# Reading a Two-Helix Binder Against a DUF1439 Domain

The target is a DUF1439 domain-containing protein from Azohydromonas, and the binder is a 68-residue minibinder.

Target sequence: MNTARRRLLLSFPFLGLAGCAGLGLPSQLTLTQAELDERLARRFPRTQRVLEVLELTLSAPRVALLPQSNRLACDFALGLRDRLFDSQYAGRIGFDTGLRWEPSDATLRLSQVTVQRLELDTAPRALSAQGQRLGRLLAEQLLEGFTLWQMPEEQHRRLQRAGLTVGPIEVTEQGLVARFTPLAPR

Starting design: SDELKEAVMEPATEEQSPLLIEIIRLQKKLEEDGEDEEIKKKIKSLEKEFIQNYKRTAEILEAIDENQ

Folding the sequences together gives this model.
């Protein structure tokens, strides 16, 4: 074998080590502010029955990025229906939240939701006053773990084959970013 | 009066809060782990207890409003 063929063989192993780019995978997950807004607009309004007696509707989402705290600030229109007494109220909820990746179903979820402001229209009945006292608790419990985004199944499958998962999620001035990191062995 | 209503609502809310927390926790567990008949029974029992408390509290508060 001559020296020129050995040089070509050494070049070949470099191409074989192209990593994620060689597998057709990006090096990170990104969601811009505009993509985030668009996904939220398609997911709302949503109505959830909390119990047989209480029905919660969330609509008109507004989201702000908080890079300094690595959180999102969210503001929604909120509707509350009391099916027991056939009463209906409207208001607004303001909260901030972190983000987490759930590897089992490839979802990006709200985490550590903290309600900052909850306002319902003045209630004409004492029963509505009970609903208002519980509203903060209900909102925090129901928003915790809410799915913000789901990775397409094909992309998730490619990450798993590569031994990768979504790493820590960073809130930036432009959107959400997470690098792909090695999947922990089990 | 508002003072009397608060004296009724404060203990009622303290009793209601842990029921709601546990109901929601168990509902999320069903979503994550799949169907479980014991969990469904527990949810129904807790819902019944919550509804009874909520109704009773509303009746007391309404009676206070009728008397000013």
């Amino acid at each position: 074998m001559n020296t020129a063929r050995r040089r070509l063989l050494l070049s070949f192993p470099f191409l074989g080590l192209a990593g994620c780019a060689g597998l057709g995978l990006p090096s990170q997950l990104t969601l811009t502010q505009a993509e985030l807004d668009e996904r939220l607009a398609r997911r709302f309004p949503r109505t959830q029955r909390v119990l047989e007696v209480l029905e919660l509707t969330l609509s008109a989402p507004r989201v702000a990025l908080l890079p300094q705290s690595n959180r999102l600030a969210c503001d929604f229109a909120l509707g509350l229906r009391d099916r027991l007494f056939d009463s209906q109220y409207a208001g607004r909820i303001g909260f901030d939240t972190g983000l987490r990746w759930e590897p089992s179903d490839a979802t990006l979820r709200l985490s550590q939701v903290t309600v900052q402001r909850l306002e319902l229209d003045t209630a004409p009945r004492a029963l509505s006053a009970q609903g208002q006292r519980l509203g903060r608790l209900l909102a925090e419990q129901l928003l915790e773990g809410f799915t913000l985004w789901q990775m397409p199944e094909e992309q998730h499958r490619r990450l798993q084959r590569a031994g990768l998962t979504v790493g820590p999620i960073e809130v930036t001035e432009q959107g959400l970013v997470a690098r792909f990191t090695p999947l922990a062995p089990r | 009066s508002d003072e009397l209503k608060e004296a009724v609502m404060e203990p009622a809310t303290e009793e209601q809060s842990p029921l709601l927390i546990e109901i929601i926790r168990l509902q999320k567990k069903l979503e994550e782990d799949g169907e479980d008949e014991e969990i469904k029974k527990k949810i129904k029992s807790l819902e019944k207890e919550f509804i009874q408390n909520y109704k009773r509290t509303a009746e007391i508060l309404e009676a206070i409003d009728e008397n000013q």

The complexes described here were modelled by computer, and every binding outcome is a prediction drawn from those models, not a laboratory measurement.

## The site and the starting contacts

The target's site mixed greasy and polar surface. One helical stretch ran from Ala126 to Leu142, offering Leu127, Leu134, Leu137 and Leu138 alongside Gln130, Arg133 and Gln141. Beside it lay strand and loop residues, including Val50, Leu51, Glu52, Val53, Asp82, Leu84 and Phe85.

The binder met this surface with two helices joined by a loop. In helix 1, Leu20, Ile21 and Ile23 covered greasy target residues, Ile24 lay against Gln141, and Glu6 paired with the target's Arg133. In helix 2, Phe50 lay against Leu51 and Leu134, and Tyr54 hydrogen-bonded to Asp82.

## Helix 1 beside Arg133

The first variant carried two mutations near the start of helix 1, Met9Leu and Thr13Asp. With both in place, the starting design was predicted to be outperformed as a binder of the target, so the pair was carried forward. Met9 had rested on the target's Ala129 and Arg133; Leu9 kept both and added Gln130. Thr13 had hydrogen-bonded to Arg133, and Asp13 lay against that same residue. A negative charge beside a positive arginine probably helped, though the two mutations were not tested apart.

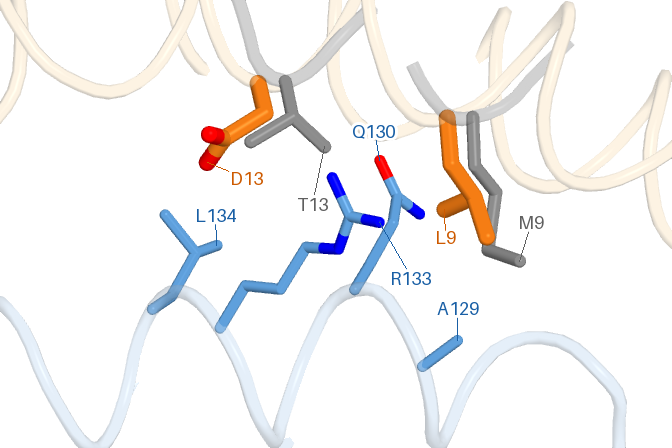
Met9Leu and Thr13Asp, with the old side chains in gray, the new ones in orange and the target's Ala129, Gln130, Arg133 and Leu134 in blue. Each close-up shows one of several predicted models, with close polar atoms joined by dashes; some don't hold up in repeat predictions, and the text doesn't count them.

## The middle of helix 2

The next variant combined Glu47Met and Phe50Leu. What the pair did, basically, was reduce predicted binding, and the current lead stayed as it was. Glu47 had touched only the target's Leu51, whereas Met47 reached Val50, Leu51 and Val53. Phe50, however, had covered the target's Leu51, Leu54 and Leu134, and Leu50 merely grazed Val50. The smaller, non-aromatic side chain probably gave up more than Met47 gained.

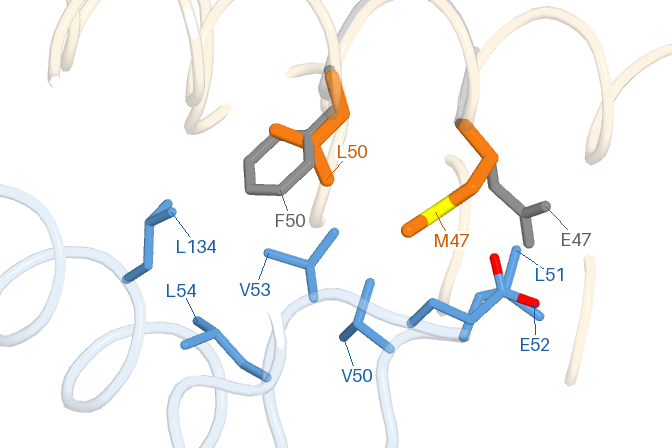
Glu47Met and Phe50Leu, with the target's Val50, Leu51, Glu52, Val53, Leu54 and Leu134.

Another variant paired Lys28Gln, toward the end of helix 1, with Glu47Ile. Next to the current lead, it was predicted to bind the target worse, and it was set aside. The side chain of Lys28 had hydrogen-bonded to the backbone of the target's Gln141, and Glu47 had rested on Leu51. The model did not settle on a reliable arrangement for the variant, so its new contacts cannot be read. Losing the long, charged lysine may have mattered, but Glu47Ile could equally be to blame.

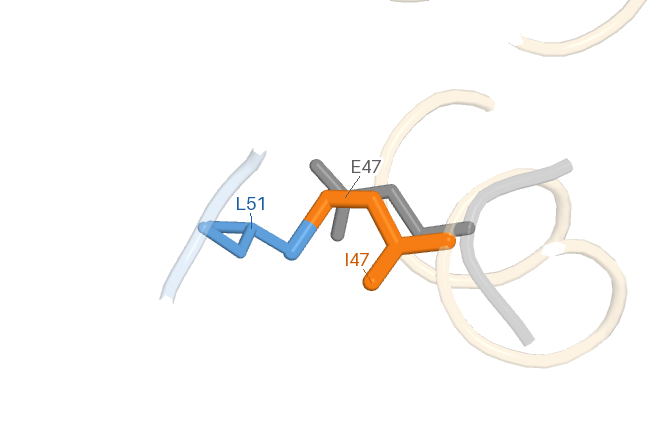
Glu47Ile, with the target's Leu51.

## Greasy positions on both helices

Leu9Ala and Leu61Val came next, one on each helix. With them installed, the binder was predicted to prove far inferior, and the current lead was kept. Leu9 had covered the target's Ala129, Gln130 and Arg133, while Leu61 had sat against Ala126. No trustworthy placement emerged for either replacement. Both mutations trimmed greasy side chains, so a loss of buried surface is a reasonable inference, with the blame unassigned between them.

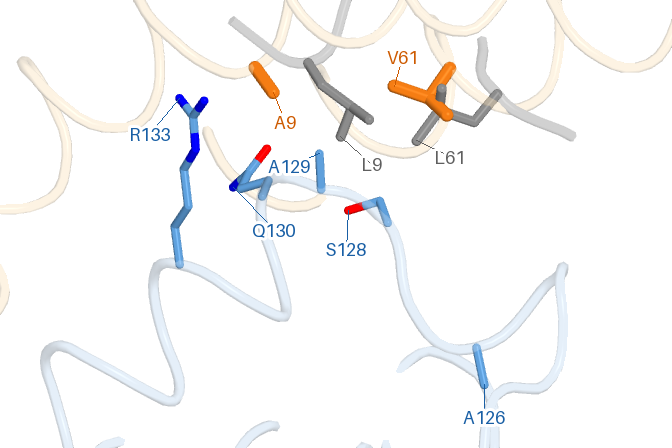
Leu9Ala and Leu61Val, with the target's Ala126, Ser128, Ala129, Gln130 and Arg133.

The following variant held Glu10Tyr and Leu20Glu, both in helix 1. Judged against the current lead, its hold on the target was predicted to be much looser, and neither mutation was kept. Glu10 had made only slight contact with the target's Arg133. Leu20 had been busier, lying against Val50, Leu134 and Leu137. The variant's own pose was too uncertain to interpret, but a charged glutamate is a poor match for three greasy neighbours, which may explain at least part of the drop.

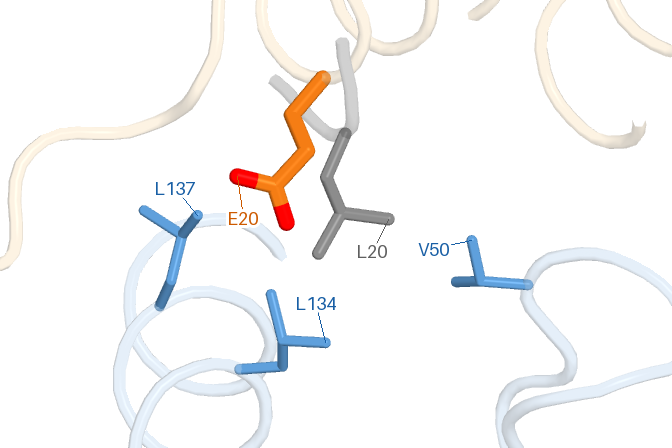
Leu20Glu, laid onto the earlier design's pose, with the target's Val50, Leu134 and Leu137.

## Where helix 2 meets Leu51

A single mutation followed at a position already visited: Glu47Asn. With this change, the current lead was predicted to be outperformed as a binder of the target, and Asn47 became part of the new lead. Both the old and new side chains rested on the target's Leu51. Elsewhere, the binder's Ile23 gained Val50 and Gln27 gained a hydrogen bond to the backbone of Arg49, while Phe50 lost Leu51. In the starting design, Glu47 had sat close to the target's Glu52, so removing a like charge while staying polar is a plausible reason for the gain.

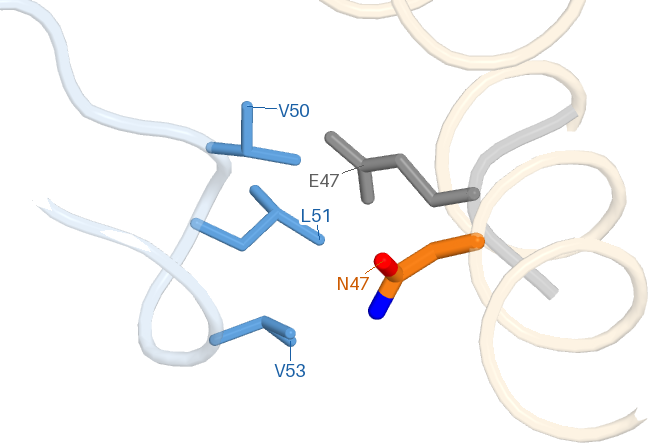
Glu47Asn, with the target's Val50, Leu51 and Val53.

## Along helix 1

Three mutations then arrived together: Glu10Asp, Leu20Val and Ile24Val. What they did, basically, was boost predicted binding, and all three were carried forward. Asp10 formed a salt bridge with the target's Arg133, which Glu10 had only skimmed. Val20 kept Leu137 but let go of Val50, and Val24 kept Gln48 but let go of Val50 and Gln141. The new charge pairing is the likeliest source of the gain, since both valines touched less than their predecessors, but no variant separated the three.

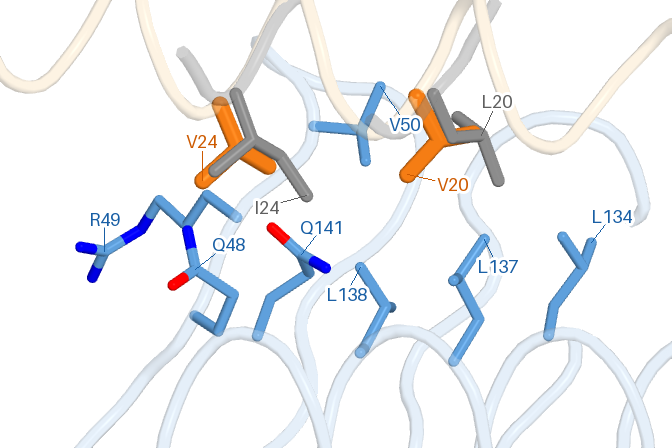
Leu20Val and Ile24Val, with the target's Gln48, Arg49, Val50, Leu134, Leu137, Leu138 and Gln141.

The next variant joined Val24Thr in helix 1 to Ala58Met in helix 2. Next to the current lead, it was predicted to bind the target far worse, so Val24 and Ala58 stayed. Val24 had rested on the target's Gln48, and Ala58 on Phe85. The model gave no dependable position for Thr24 or Met58. Methionine is much larger than alanine, and there may have been little room for it beside Phe85, but the threonine's share of the loss is unknown.

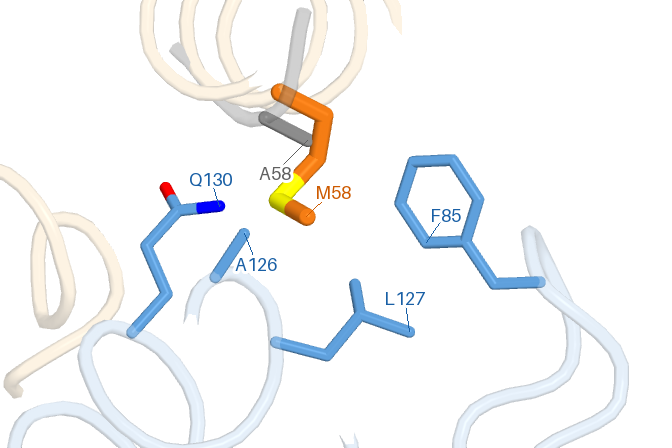
Ala58Met, laid onto the earlier design's pose, with the target's Phe85, Ala126, Leu127 and Gln130.

## The end of helix 1 and the loop

Gln27His, near the end of helix 1, was tried with Glu35Pro in the loop. With both installed, the binder was predicted to prove superior, and the pair joined the lead. Gln27 had hydrogen-bonded to the backbone of the target's Arg49 and Leu51; His27 gave that up and lay against Val50. Position 35 had no steady target contact before or after. Val20 and Ile23 both gained Leu51, yet Glu6 lost its salt bridge with Arg133. These mixed contacts do not clearly explain the improvement. Proline can stiffen a loop, which may have helped indirectly.

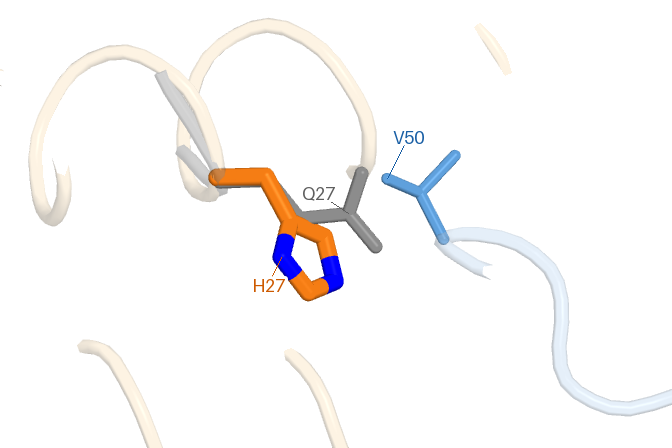
Gln27His, with the old binder laid onto the new pose and the target's Val50 drawn.

## The far end of helix 2

Glu62Leu was tested alone. Judged against the current lead, the variant's hold on the target was predicted to be much looser, and Glu62 remained. Glu62 had formed a salt bridge with the target's Arg125, whereas Leu62 made no steady contact. The whole pose shifted too, and the binder's Gln16 lost both its hydrogen bond to Gln130 and its contact with Leu134. Swapping a charged partner of arginine for a greasy side chain probably removed an important anchor.

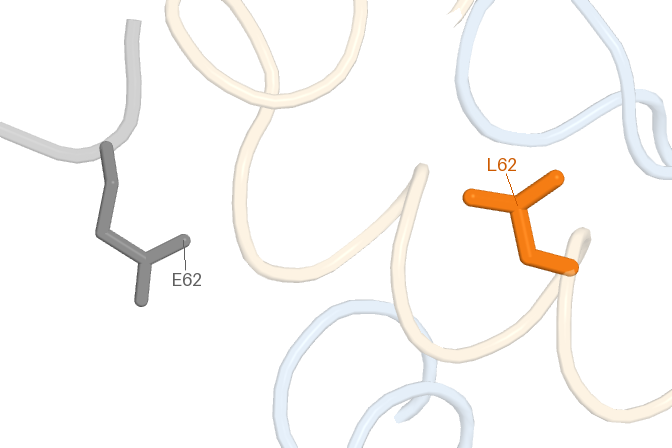
Glu62Leu, with the old binder laid onto the new pose and no target residue close enough to be drawn.

## Polar contacts across both helices

One variant brought together Gln16Phe, Ala58Ser and Asp65Glu. With all three, the current lead was predicted to remain the better binder of the target, and none was adopted. Gln16 had hydrogen-bonded to the target's Gln130 and rested on Leu134; Phe16 kept only Leu134. Ser58 lost Leu127 but gained a hydrogen bond to Gln130. Asp65 had hydrogen-bonded to the backbone of Ala126, while Glu65 made only glancing contact there and with Arg125. The lost polar contacts may have outweighed the gain, though the mutations' effects were not separated here.

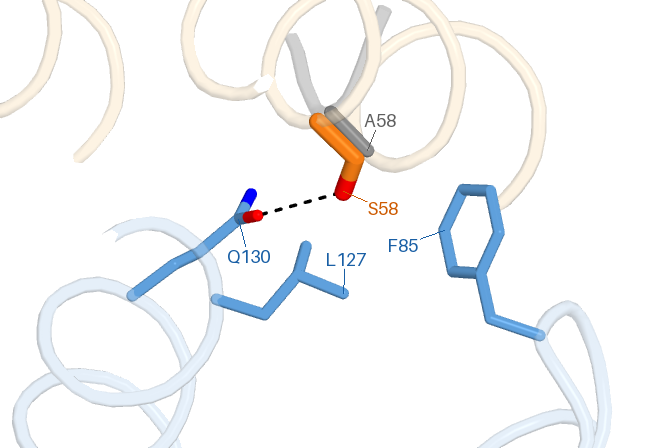
Ala58Ser, with the target's Phe85, Leu127 and Gln130.

Lys28Arg and Tyr54Leu formed the next pair. What they did, basically, was reduce predicted binding by a large margin, and the current lead was unchanged. Arg28 kept the hydrogen bonds to the backbone of the target's Gln141 and Glu144. Tyr54 had touched the target's Val53, Leu54, Asp82, Leu84, Phe85, Gln130 and Leu134, and hydrogen-bonded to Asp82. The binder's new leucine retained only Leu84, Phe85 and Gln130. Loss of the tyrosine's ring and hydroxyl is therefore the likelier cause, although the pair was not split.

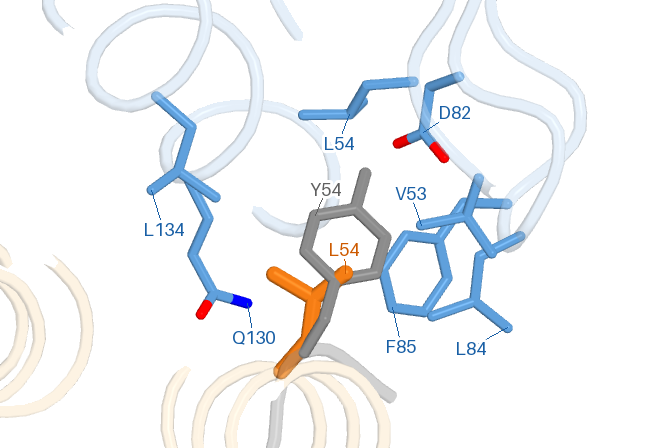
Tyr54Leu, with the target's Val53, Leu54, Asp82, Leu84, Phe85, Gln130 and Leu134.

Asp65Glu then returned, this time alone. Next to the current lead, the variant was predicted to bind the target about equally well, and Asp65 was retained. Asp65 had hydrogen-bonded to the backbone of the target's Ala126; Glu65 instead formed a salt bridge with Arg125. One polar interaction seems to have stood in for another.

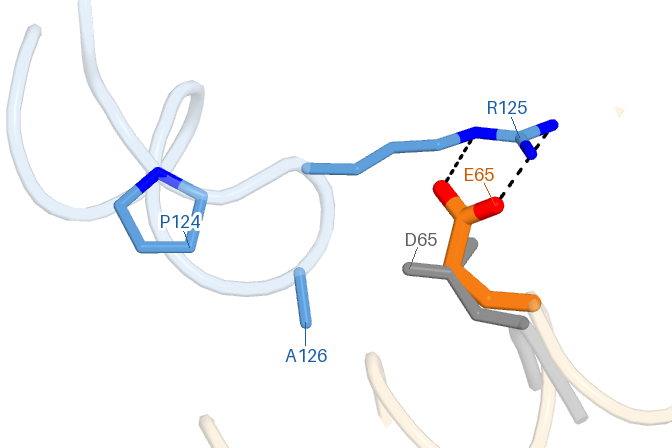
Asp65Glu, with the target's Pro124, Arg125 and Ala126.

## Small side chains facing the target

Ser17Thr, Ile51Thr and Ala58Ser were combined next. With them installed, the binder was predicted to prove roughly equivalent, and the lead did not change. Thr17 settled against the target's Leu137, which Ser17 had scarcely met. Thr51 kept Ile51's contact with Val53. Ser58 exchanged Leu127 for a hydrogen bond to Gln130 while keeping Phe85. These modest changes may simply have balanced out.

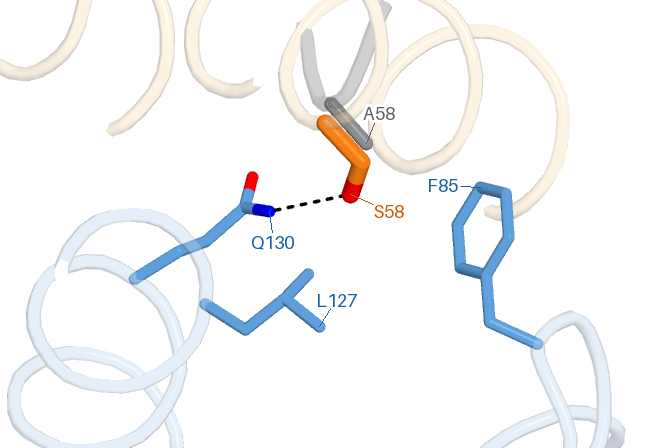
Ala58Ser in the variant with Ser17Thr and Ile51Thr, with the target's Phe85, Leu127 and Gln130.

A further variant held Ile51Thr and Ala58Ser without the change at Ser17. Judged against the current lead, its hold on the target was predicted to be neither clearly firmer nor looser, and it was not carried forward. Thr51 again rested on the target's Val53, and Ser58 again traded Leu127 for a hydrogen bond to Gln130. A small polar side chain at each position appeared tolerable, at least in this combination.

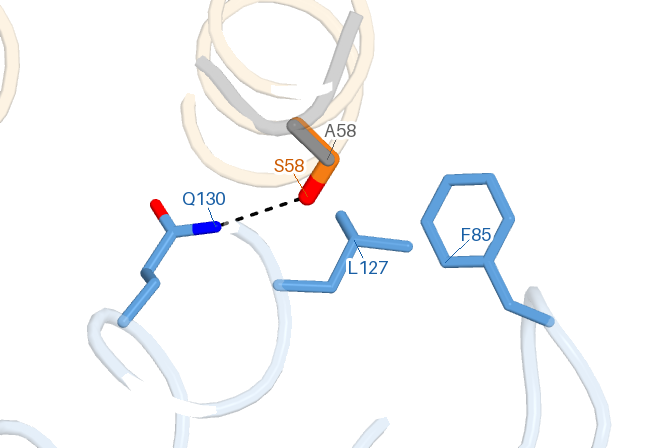
Ala58Ser in the variant with Ile51Thr, with the target's Phe85, Leu127 and Gln130.

## The final design

The overall best was the lead established with Gln27His and Glu35Pro. It also carried Met9Leu, Glu10Asp, Thr13Asp, Leu20Val, Ile24Val and Glu47Asn, and it was predicted to bind far better than the starting design.

Final design: SDELKEAVLDPADEEQSPLVIEIVRLHKKLEEDGPDEEIKKKIKSLNKEFIQNYKRTAEILEAIDENQ

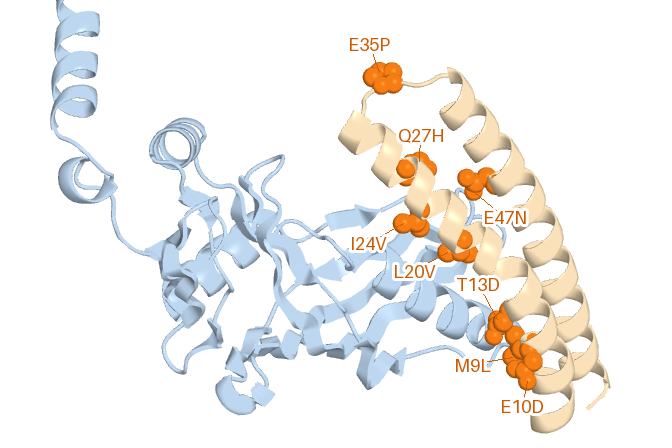
The whole final complex, with the target in pale blue, the binder in pale orange and the side chains that differ from the start as orange spheres.

## What this target wants from a binder

The predictions favored negative charge facing the target's arginines. Asp10 and Asp13 both paired with Arg133 in the final model, and Glu62 paired with Arg125; only the last was tested alone, and its loss was costly. At position 65, aspartate and glutamate looked interchangeable.

They also favored greasy side chains against the greasy surface: leucine at position 9, valine or leucine at 20, and phenylalanine at 50. Tyr54 seemed valuable for combining an aromatic ring with a hydrogen bond to Asp82. The evidence for these positions came from paired or grouped mutations, so it is suggestive only.

Position 47 favored asparagine over glutamate, a cleaner result from a single mutation. In the final model Asn47 hydrogen-bonded to the backbone of Val50 and Glu52. Greasy replacements there appeared only in losing pairs. Lys28 held the backbone of Gln141 and Glu144, and arginine preserved those contacts, but its own effect remains unknown.

The predictions advise against giving up the negative charge at position 62 and, less certainly, against placing one at position 20, where glutamate was tried only in a pair. They also urge caution about bulk at position 58, where serine seemed tolerable but methionine appeared in a much weaker pair, and about replacing Gln16 with phenylalanine, which gave up the hydrogen bond to Gln130.